# Designing a nanobody against GDP-mannose pyrophosphatase

The starting design is a 122-residue nanobody that sits against GDP-mannose pyrophosphatase from Pseudomonadota, mainly through its CDR3 loop. All structures and binding outcomes here come from computation, not measurement.

Target sequence: MRNPEDDHLYEATLSSETVFDGVVIKLFRDRIRLPDGSEGIREYIRHPGAVLIVAQLPDTRLLFVRQFRYALGRSVLELPAGRIDPGEAPGDCARRELLEETGYEARDWRPLGSIHTCVGYSDERIDVYLARELTEVGAEPDDGEFLEILSLTPDAAEQAARDGRVTDAKTLSALFLALPHLRG

Starting nanobody: QVQLVETGGGLVQAGGSLRLSCAASGNTSRIAEMGWYRQAPGKQRELVAAISSSGRTNYADSVQGRFTISRDNAKNAVYLQMNSLTPEDTAVYFCNAIKLSRHSWYDAKTYWGQGTQVTVSS

Co-folded model of the target and the binder:
Amino acid sequence: MRNPEDDHLYEATLSSETVFDGVVIKLFRDRIRLPDGSEGIREYIRHPGAVLIVAQLPDTRLLFVRQFRYALGRSVLELPAGRIDPGEAPGDCARRELLEETGYEARDWRPLGSIHTCVGYSDERIDVYLARELTEVGAEPDDGEFLEILSLTPDAAEQAARDGRVTDAKTLSALFLALPHLRG
Amino acid sequence: QVQLVETGGGLVQAGGSLRLSCAASGNTSRIAEMGWYRQAPGKQRELVAAISSSGRTNYADSVQGRFTISRDNAKNAVYLQMNSLTPEDTAVYFCNAIKLSRHSWYDAKTYWGQGTQVTVSS
Repeated sequence: MRNPEDDHLYEATLSSETVFDGVVIKLFRDRIRLPDGSEGIREYIRHPGAVLIVAQLPDTRLLFVRQFRYALGRSVLELPAGRIDPGEAPGDCARRELLEETGYEARDWRPLGSIHTCVGYSDERIDVYLARELTEVGAEPDDGEFLEILSLTPDAAEQAARDGRVTDAKTLSALFLALPHLRG
Repeated sequence: QVQLVETGGGLVQAGGSLRLSCAASGNTSRIAEMGWYRQAPGKQRELVAAISSSGRTNYADSVQGRFTISRDNAKNAVYLQMNSLTPEDTAVYFCNAIKLSRHSWYDAKTYWGQGTQVTVSS
């Protein structure tokens, strides 16, 4: 559905092609018509969607993971997150990912909204949840997934964000969305 | 923790046919691609054929037109029909699966079967 506020900004698709159909990434290239009638090119990636969990322990600390991000060539400090499976509701995905990555279940869930991580070239959308009343139940991560579990107080997490120890955009965005609920 | 088991290898005369089968078991969710590689003595392992979950196929030039890969997503199985075999097709054939990471969503891991011997006599 086209938003009327966008009429003067709209870019119409003239043609679309798949230029790379990889195992992980599918890249498209479209020819488009700009609002002034001229033509442009848009290259983009479609993404199936993901969730991210701000998980707060009873002692107020937040669960983090650290994992190697090959594209950066180093480990990155992040909040727990994962892809939505075909046909899976985002809330069910969030419960599953929390359990799989951290070994915790939570009894209190609040959706905090959605974010788009790379609007310039992807429709990647992440649904953000706050999880509380955590109980450790112990779970094994999926085969081939390696990550370190750690926790930070809300003050330490905020400081890590401000001093650049957290550079992951989805994590920074989620902390911002969660902040009013963490201070209350 | 995907396990791949190949069947269907053996000895066949030149010009003959064989059908290889590979079944995946264990945690088989998110297998994006399955395929076959082969390794002759003293040679590097090389791609023979691959098939995505949507049915898109890719064949090595040396087998194009003679081999056909197919996939049964419900059974998590992949098949290689090998026709017009020549002694140059003699090799150990390995089943391969590529599974997408749920956690890191831009990563994938490769799994291999134990291999099955195909020997083509003249």

Residues are numbered sequentially along each chain, not by an antibody scheme. In CDR3, R102 forms salt bridges with target D85 and E100, H103 hydrogen-bonds to target Q67 and E101, and W105 lies in a pocket lined by target residues including A50, A81, G82, R83 and K170. From the sides, R30 in CDR1 pairs with target D142, and R56 in CDR2 with target D21. Each design below is built from the best so far, called the parent, and compared with it.

1. E33Q+I98D+S101L ranks better and becomes the parent. L101 trades a hydrogen bond to target E145 for packing against it, Q33 settles onto target V23, and D98 keeps the isoleucine's contact with that valine. The binder's R30 also gains a salt bridge to target D85. With the swaps made together, none can take the credit alone.

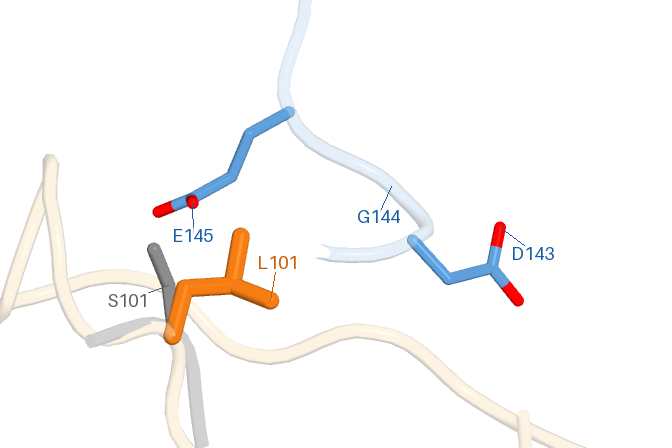
S101L beside target D143, G144 and E145, with the old side chain in gray, the new in orange and target residues in blue. The close-ups each come from a single predicted structure, whose polar contacts are dashed; the description keeps to bonds found in a majority of the models.

2. A32Y+H103L is far less likely to bind, by the model. In the parent, A32 rests on target V23 and H103 hydrogen-bonds to target E97, E101 and E145. The variant has no reliable placement to inspect, but leucine's side chain cannot make those bonds, and tyrosine may crowd the valine.

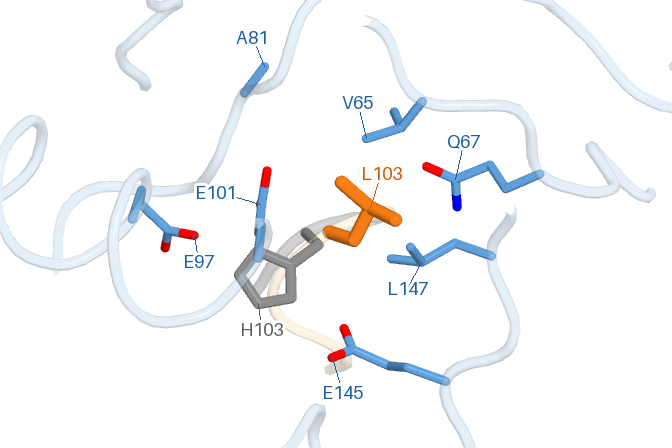
H103L among target Q67, E97, E101 and E145.

3. H103Y+S104Y+W105I ranks far worse. The model cannot settle on a bound arrangement. The swaps remove both the histidine facing the target's glutamates and the tryptophan that hydrogen-bonds to target H47 and E124, while adding bulk between them, so the cause is hard to single out.

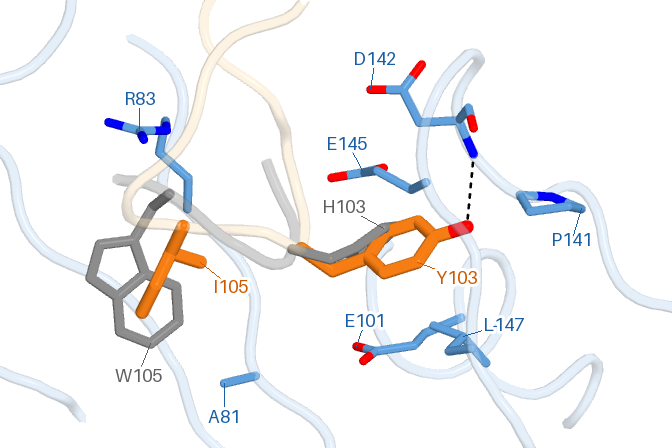
W105I and H103Y with target A81, R83, E101 and E145.

4. With R102Y+H103Q, predicted affinity is far lower, and no convincing complex emerges. Tyrosine cannot replace the arginine's salt bridges to target D85 and E100. Glutamine can hydrogen-bond, but it may fit among the target's glutamates less well than a histidine ring.

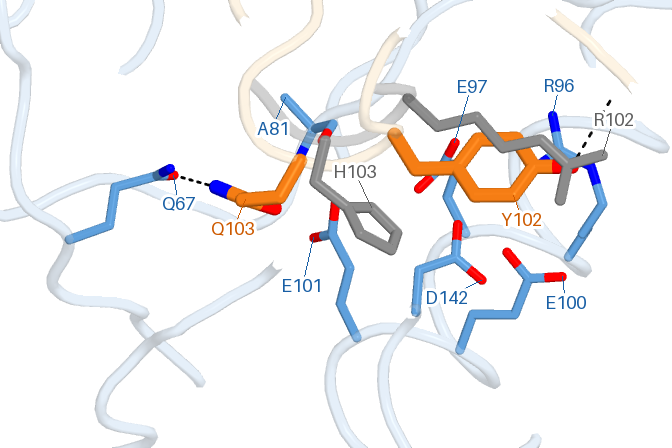
R102Y and H103Q near target R96, E97, E100 and E101.

5. R56H+R102W+K109N ranks worse. H56 still leans on target D21. W102 hydrogen-bonds to target E97 but gives up the arginine's salt bridges and its backbone bond to target R83, while N109 loses the salt bridge to target D143. Shedding charge pairs on this acidic surface is a plausible cost.

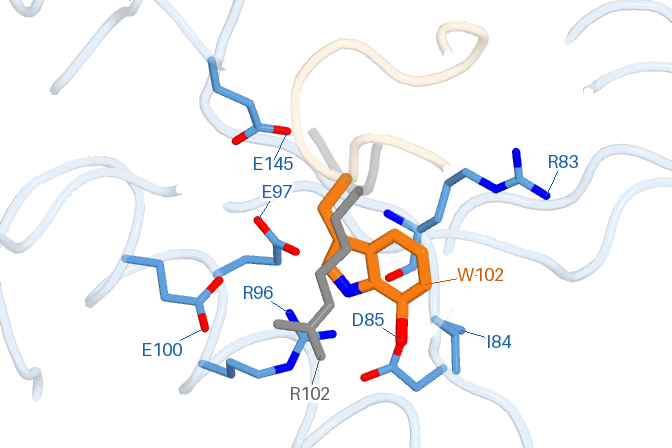
R102W with target R83, D85, R96, E97 and E100.

6. Predicted affinity is higher with A32S+R56T, and both swaps carry forward. S32 keeps the packing on target V23 and adds a hydrogen bond to its backbone. T56 likewise stays against target D21 and gains a hydrogen bond to it. Small hydroxyl side chains seem to suit this edge of the site, though either swap could account for the gain.

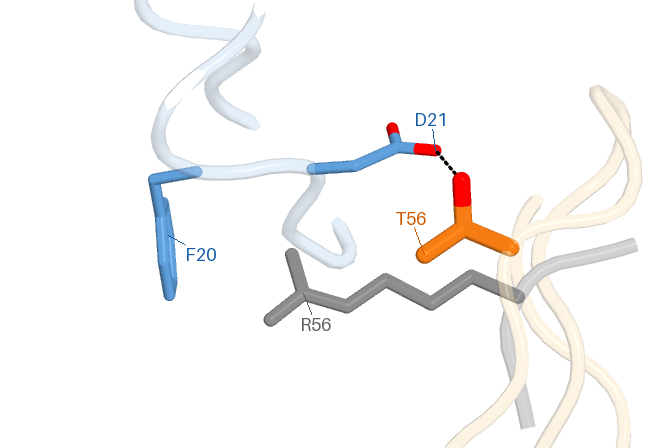
R56T next to target F20 and D21.

7. D98F+Y106K+A108V ranks far worse than the new parent. F98 and V108 both touch target V23, but K106 abandons the tyrosine's contacts with target V24, H47 and E124 for a bond to the backbone of target F68. The binder's H103 also loses its hold on target E97, E100 and E101, suggesting that the disruption spreads along the loop.

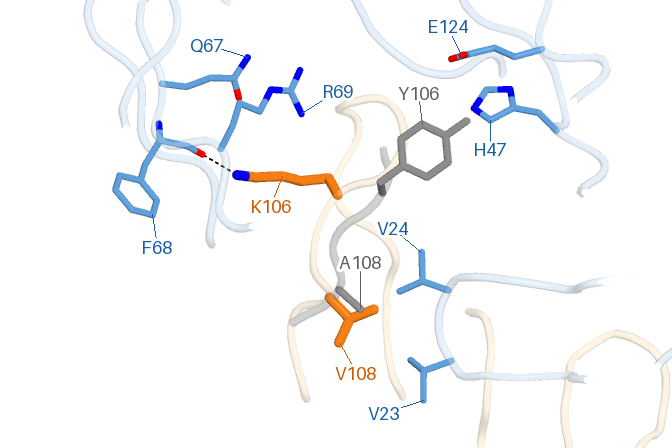
Y106K and A108V with target V23, V24, H47, F68 and E124.

8. W105L is more likely to bind, by the model, and becomes the parent. Leucine gives up hydrogen bonds to target H47 and E124 but still packs against target A50, A81, G82, R83 and K170. Meanwhile, target R69 gains a hydrogen bond to the binder's S104 backbone, packing from Y106 and a salt bridge from D107. The smaller side chain may let the neighboring loop settle more favorably.

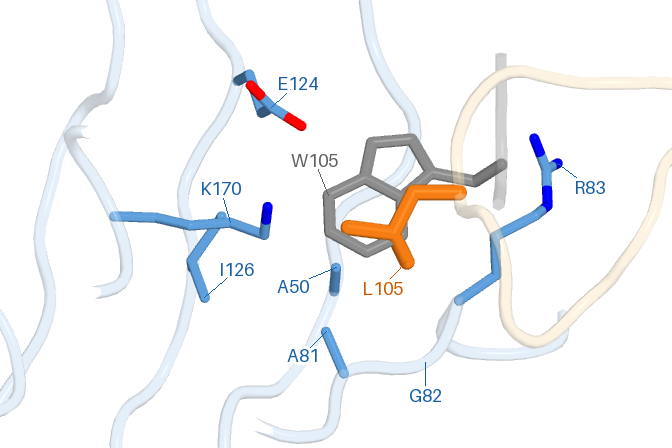
W105L among target A50, A81, G82, R83 and K170.

9. Y111D leaves predicted affinity about the same, so the parent stays. A hydrogen bond to target D143 gives way to a negative charge close to that aspartate. This looks unfavorable, and the contacts do not explain why it is tolerated.

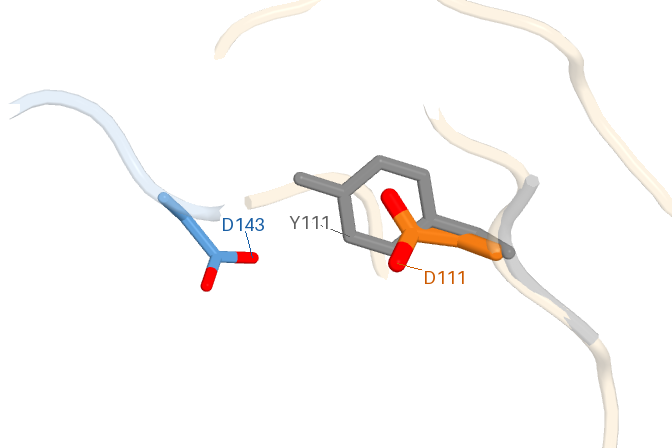
Y111D beside target D143.

10. Y111W ranks about level with the parent and is not kept. Tryptophan only grazes target D143, and the binder's R30 loses its salt bridge to target D142. Together with the aspartate result, this suggests that the tyrosine's hydrogen bond contributes little.

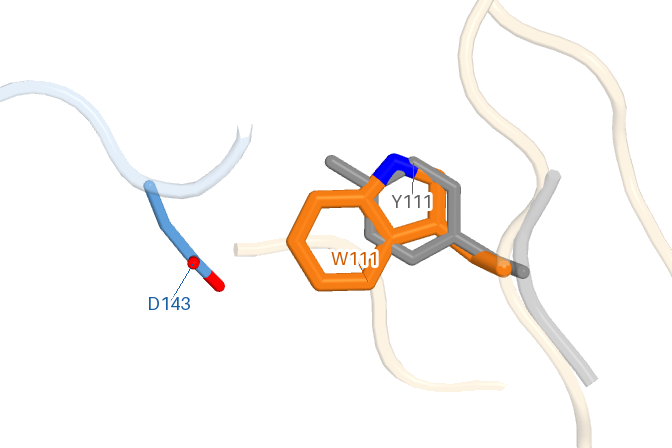
Y111W beside target D143.

11. For L101K+S104D+Y106M, predicted affinity is far lower. D104 gains a salt bridge to target R69, but K101 hardly reaches target E145, and M106 shifts from target R69 and E124 to V24 and I25. The binder's L105 also loses part of its pocket packing. The new charge pair apparently cannot make up for a looser fit.

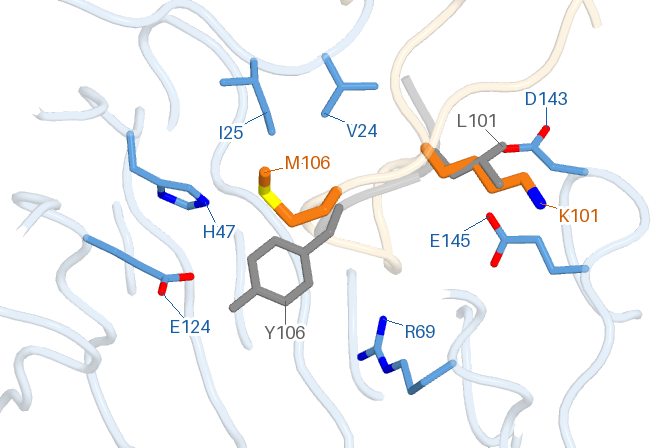
Y106M and L101K with target V24, I25, R69, E124 and E145.

12. L100H+R102Q+Y106E ranks far worse, and the model finds no trustworthy way to dock it. The swaps remove a leucine lying on target V24 and R83, the salt-bridging arginine, and the tyrosine bonded to target E124. A glutamate in the tyrosine's place might also repel E124.

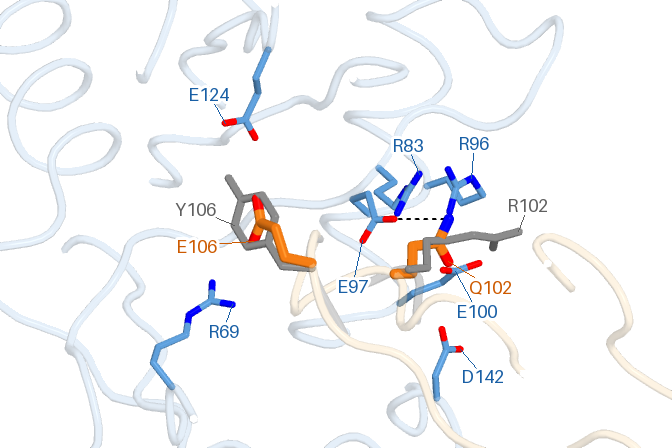
R102Q and Y106E with target R69, R83, E100 and E124.

13. The model makes L105S+Y106G far less likely to bind. Serine and glycine only brush the target, leaving the pocket largely empty and removing the bond to target E124. The binder's S104 and D107 also let go of target R69. This stretch probably needs side-chain bulk to stay seated.

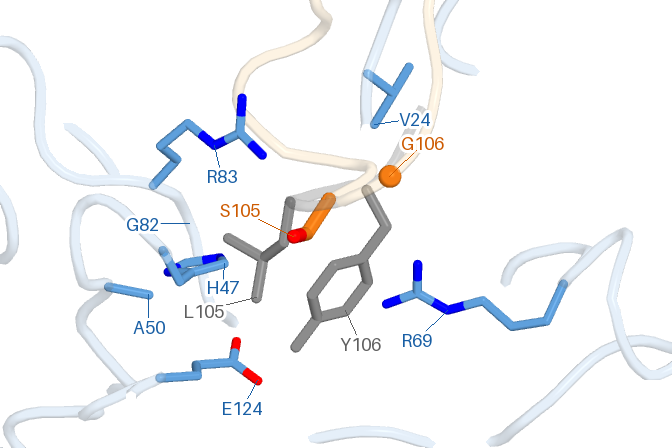
L105S and Y106G with target A50, R69, R83 and E124.

14. D98E+R102Q+S104R ranks about the same, and the parent is retained. E98 stays on target V23. Q102 keeps the backbone bond to target R83 and hydrogen-bonds to target D85 and R96, while R104 reaches the backbone of target F68 but sits near the positive target R69. The salt bridges at binder position 102 thus seem replaceable here, perhaps because glutamine keeps polar contacts without repelling target R96.

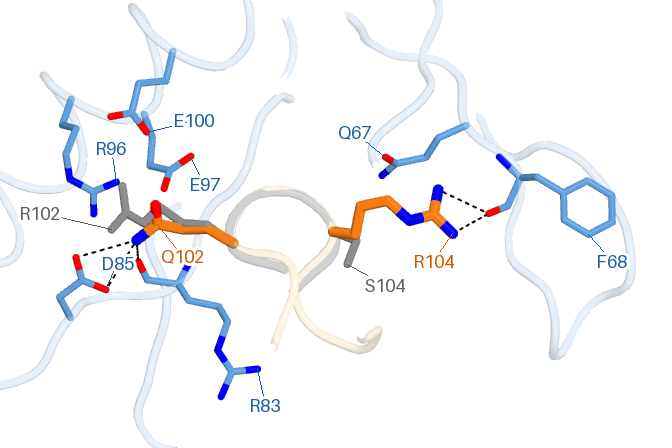
R102Q and S104R with target F68, R83, D85 and R96.

15. L101F+L105G gives far lower predicted affinity. F101 packs against target G144 as well as E145, but glycine has no side chain to fill the pocket, and the binder's H103 loses contact with target E97 and E100. The vacancy is the likelier culprit, given the similar result in design 13.

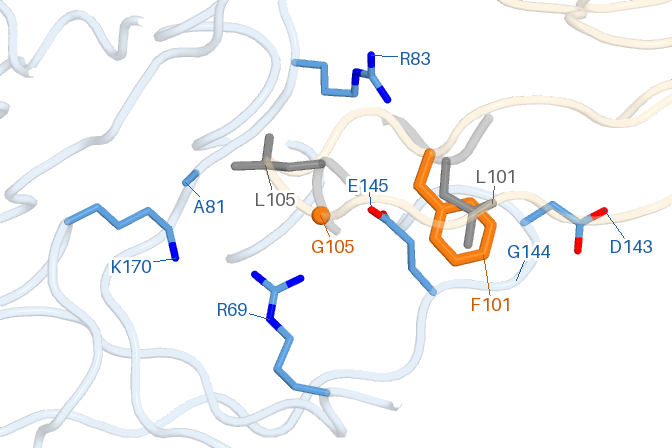
L105G and L101F with target A81, R83, G144, E145 and K170.

16. Q33M+S104N+L105R ranks worse. M33 adds contact with target G22, and N104 hydrogen-bonds to target R69. R105 occupies the pocket and pairs with target E124, but brings positive charge near target R69 and K170. That repulsion, along with the lost salt bridge from binder D107 to target R69, may outweigh the gains.

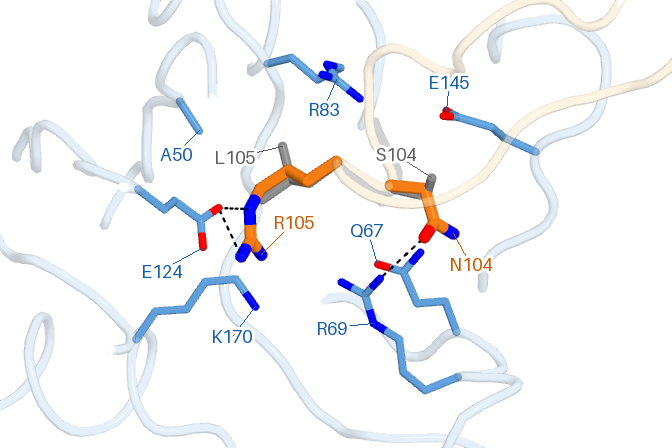
L105R and S104N with target A50, R69, E124 and K170.

17. Predicted affinity is lower for Q33L+R102L. L33 still rests on target V23, and L102 preserves the backbone bond to target R83. Unlike the glutamine in design 14, however, leucine offers no polar substitute for the salt bridges to target D85 and E100, which may explain the drop.

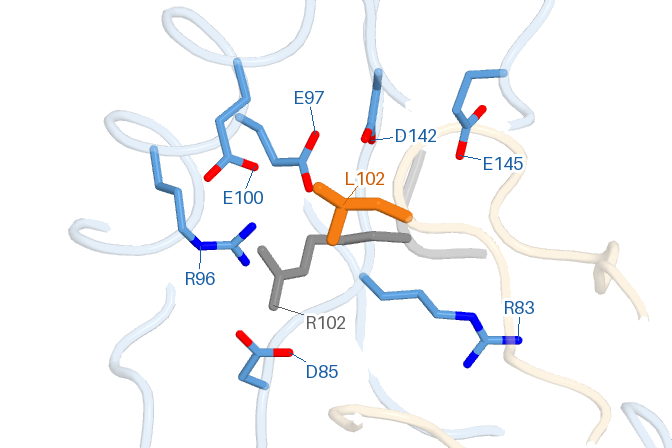
R102L with target R83, D85, R96 and E100.

The best overall is design 8, which carries A32S+E33Q+R56T+I98D+S101L+W105L. It ranks far better than the starting nanobody, and its interface is predicted with confidence.

Final nanobody: QVQLVETGGGLVQAGGSLRLSCAASGNTSRISQMGWYRQAPGKQRELVAAISSSGTTNYADSVQGRFTISRDNAKNAVYLQMNSLTPEDTAVYFCNADKLLRHSLYDAKTYWGQGTQVTVSS

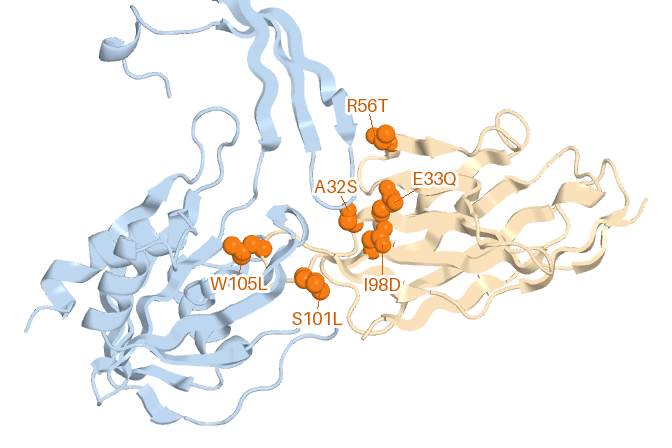
The final complex, with the target in pale blue, the binder in pale orange and side chains that differ from the start as orange spheres.

The predictions favor an interface carried by binder positions 102 to 106. The clearest evidence is at 105, where leucine outranks tryptophan as a lone swap, pointing to a medium-sized hydrophobic side chain for the pocket. Beside it, they favor histidine at 103 among the target's glutamates and tyrosine at 106 against target R69 and E124. Every design replacing either ranks far worse, though always with other swaps present. Position 102 appears to want a long polar side chain, with arginine retained and glutamine tolerated in one combination.

Around that core, the predictions favor serine at binder position 32 together with threonine at 56, bonding to target V23 and D21, while binder position 111 accepts quite different side chains. Judging from the combined swaps, the things to avoid are tiny or positively charged residues at 105, hydrophobic or aromatic ones at 102, and giving up the rings at 103 and 106.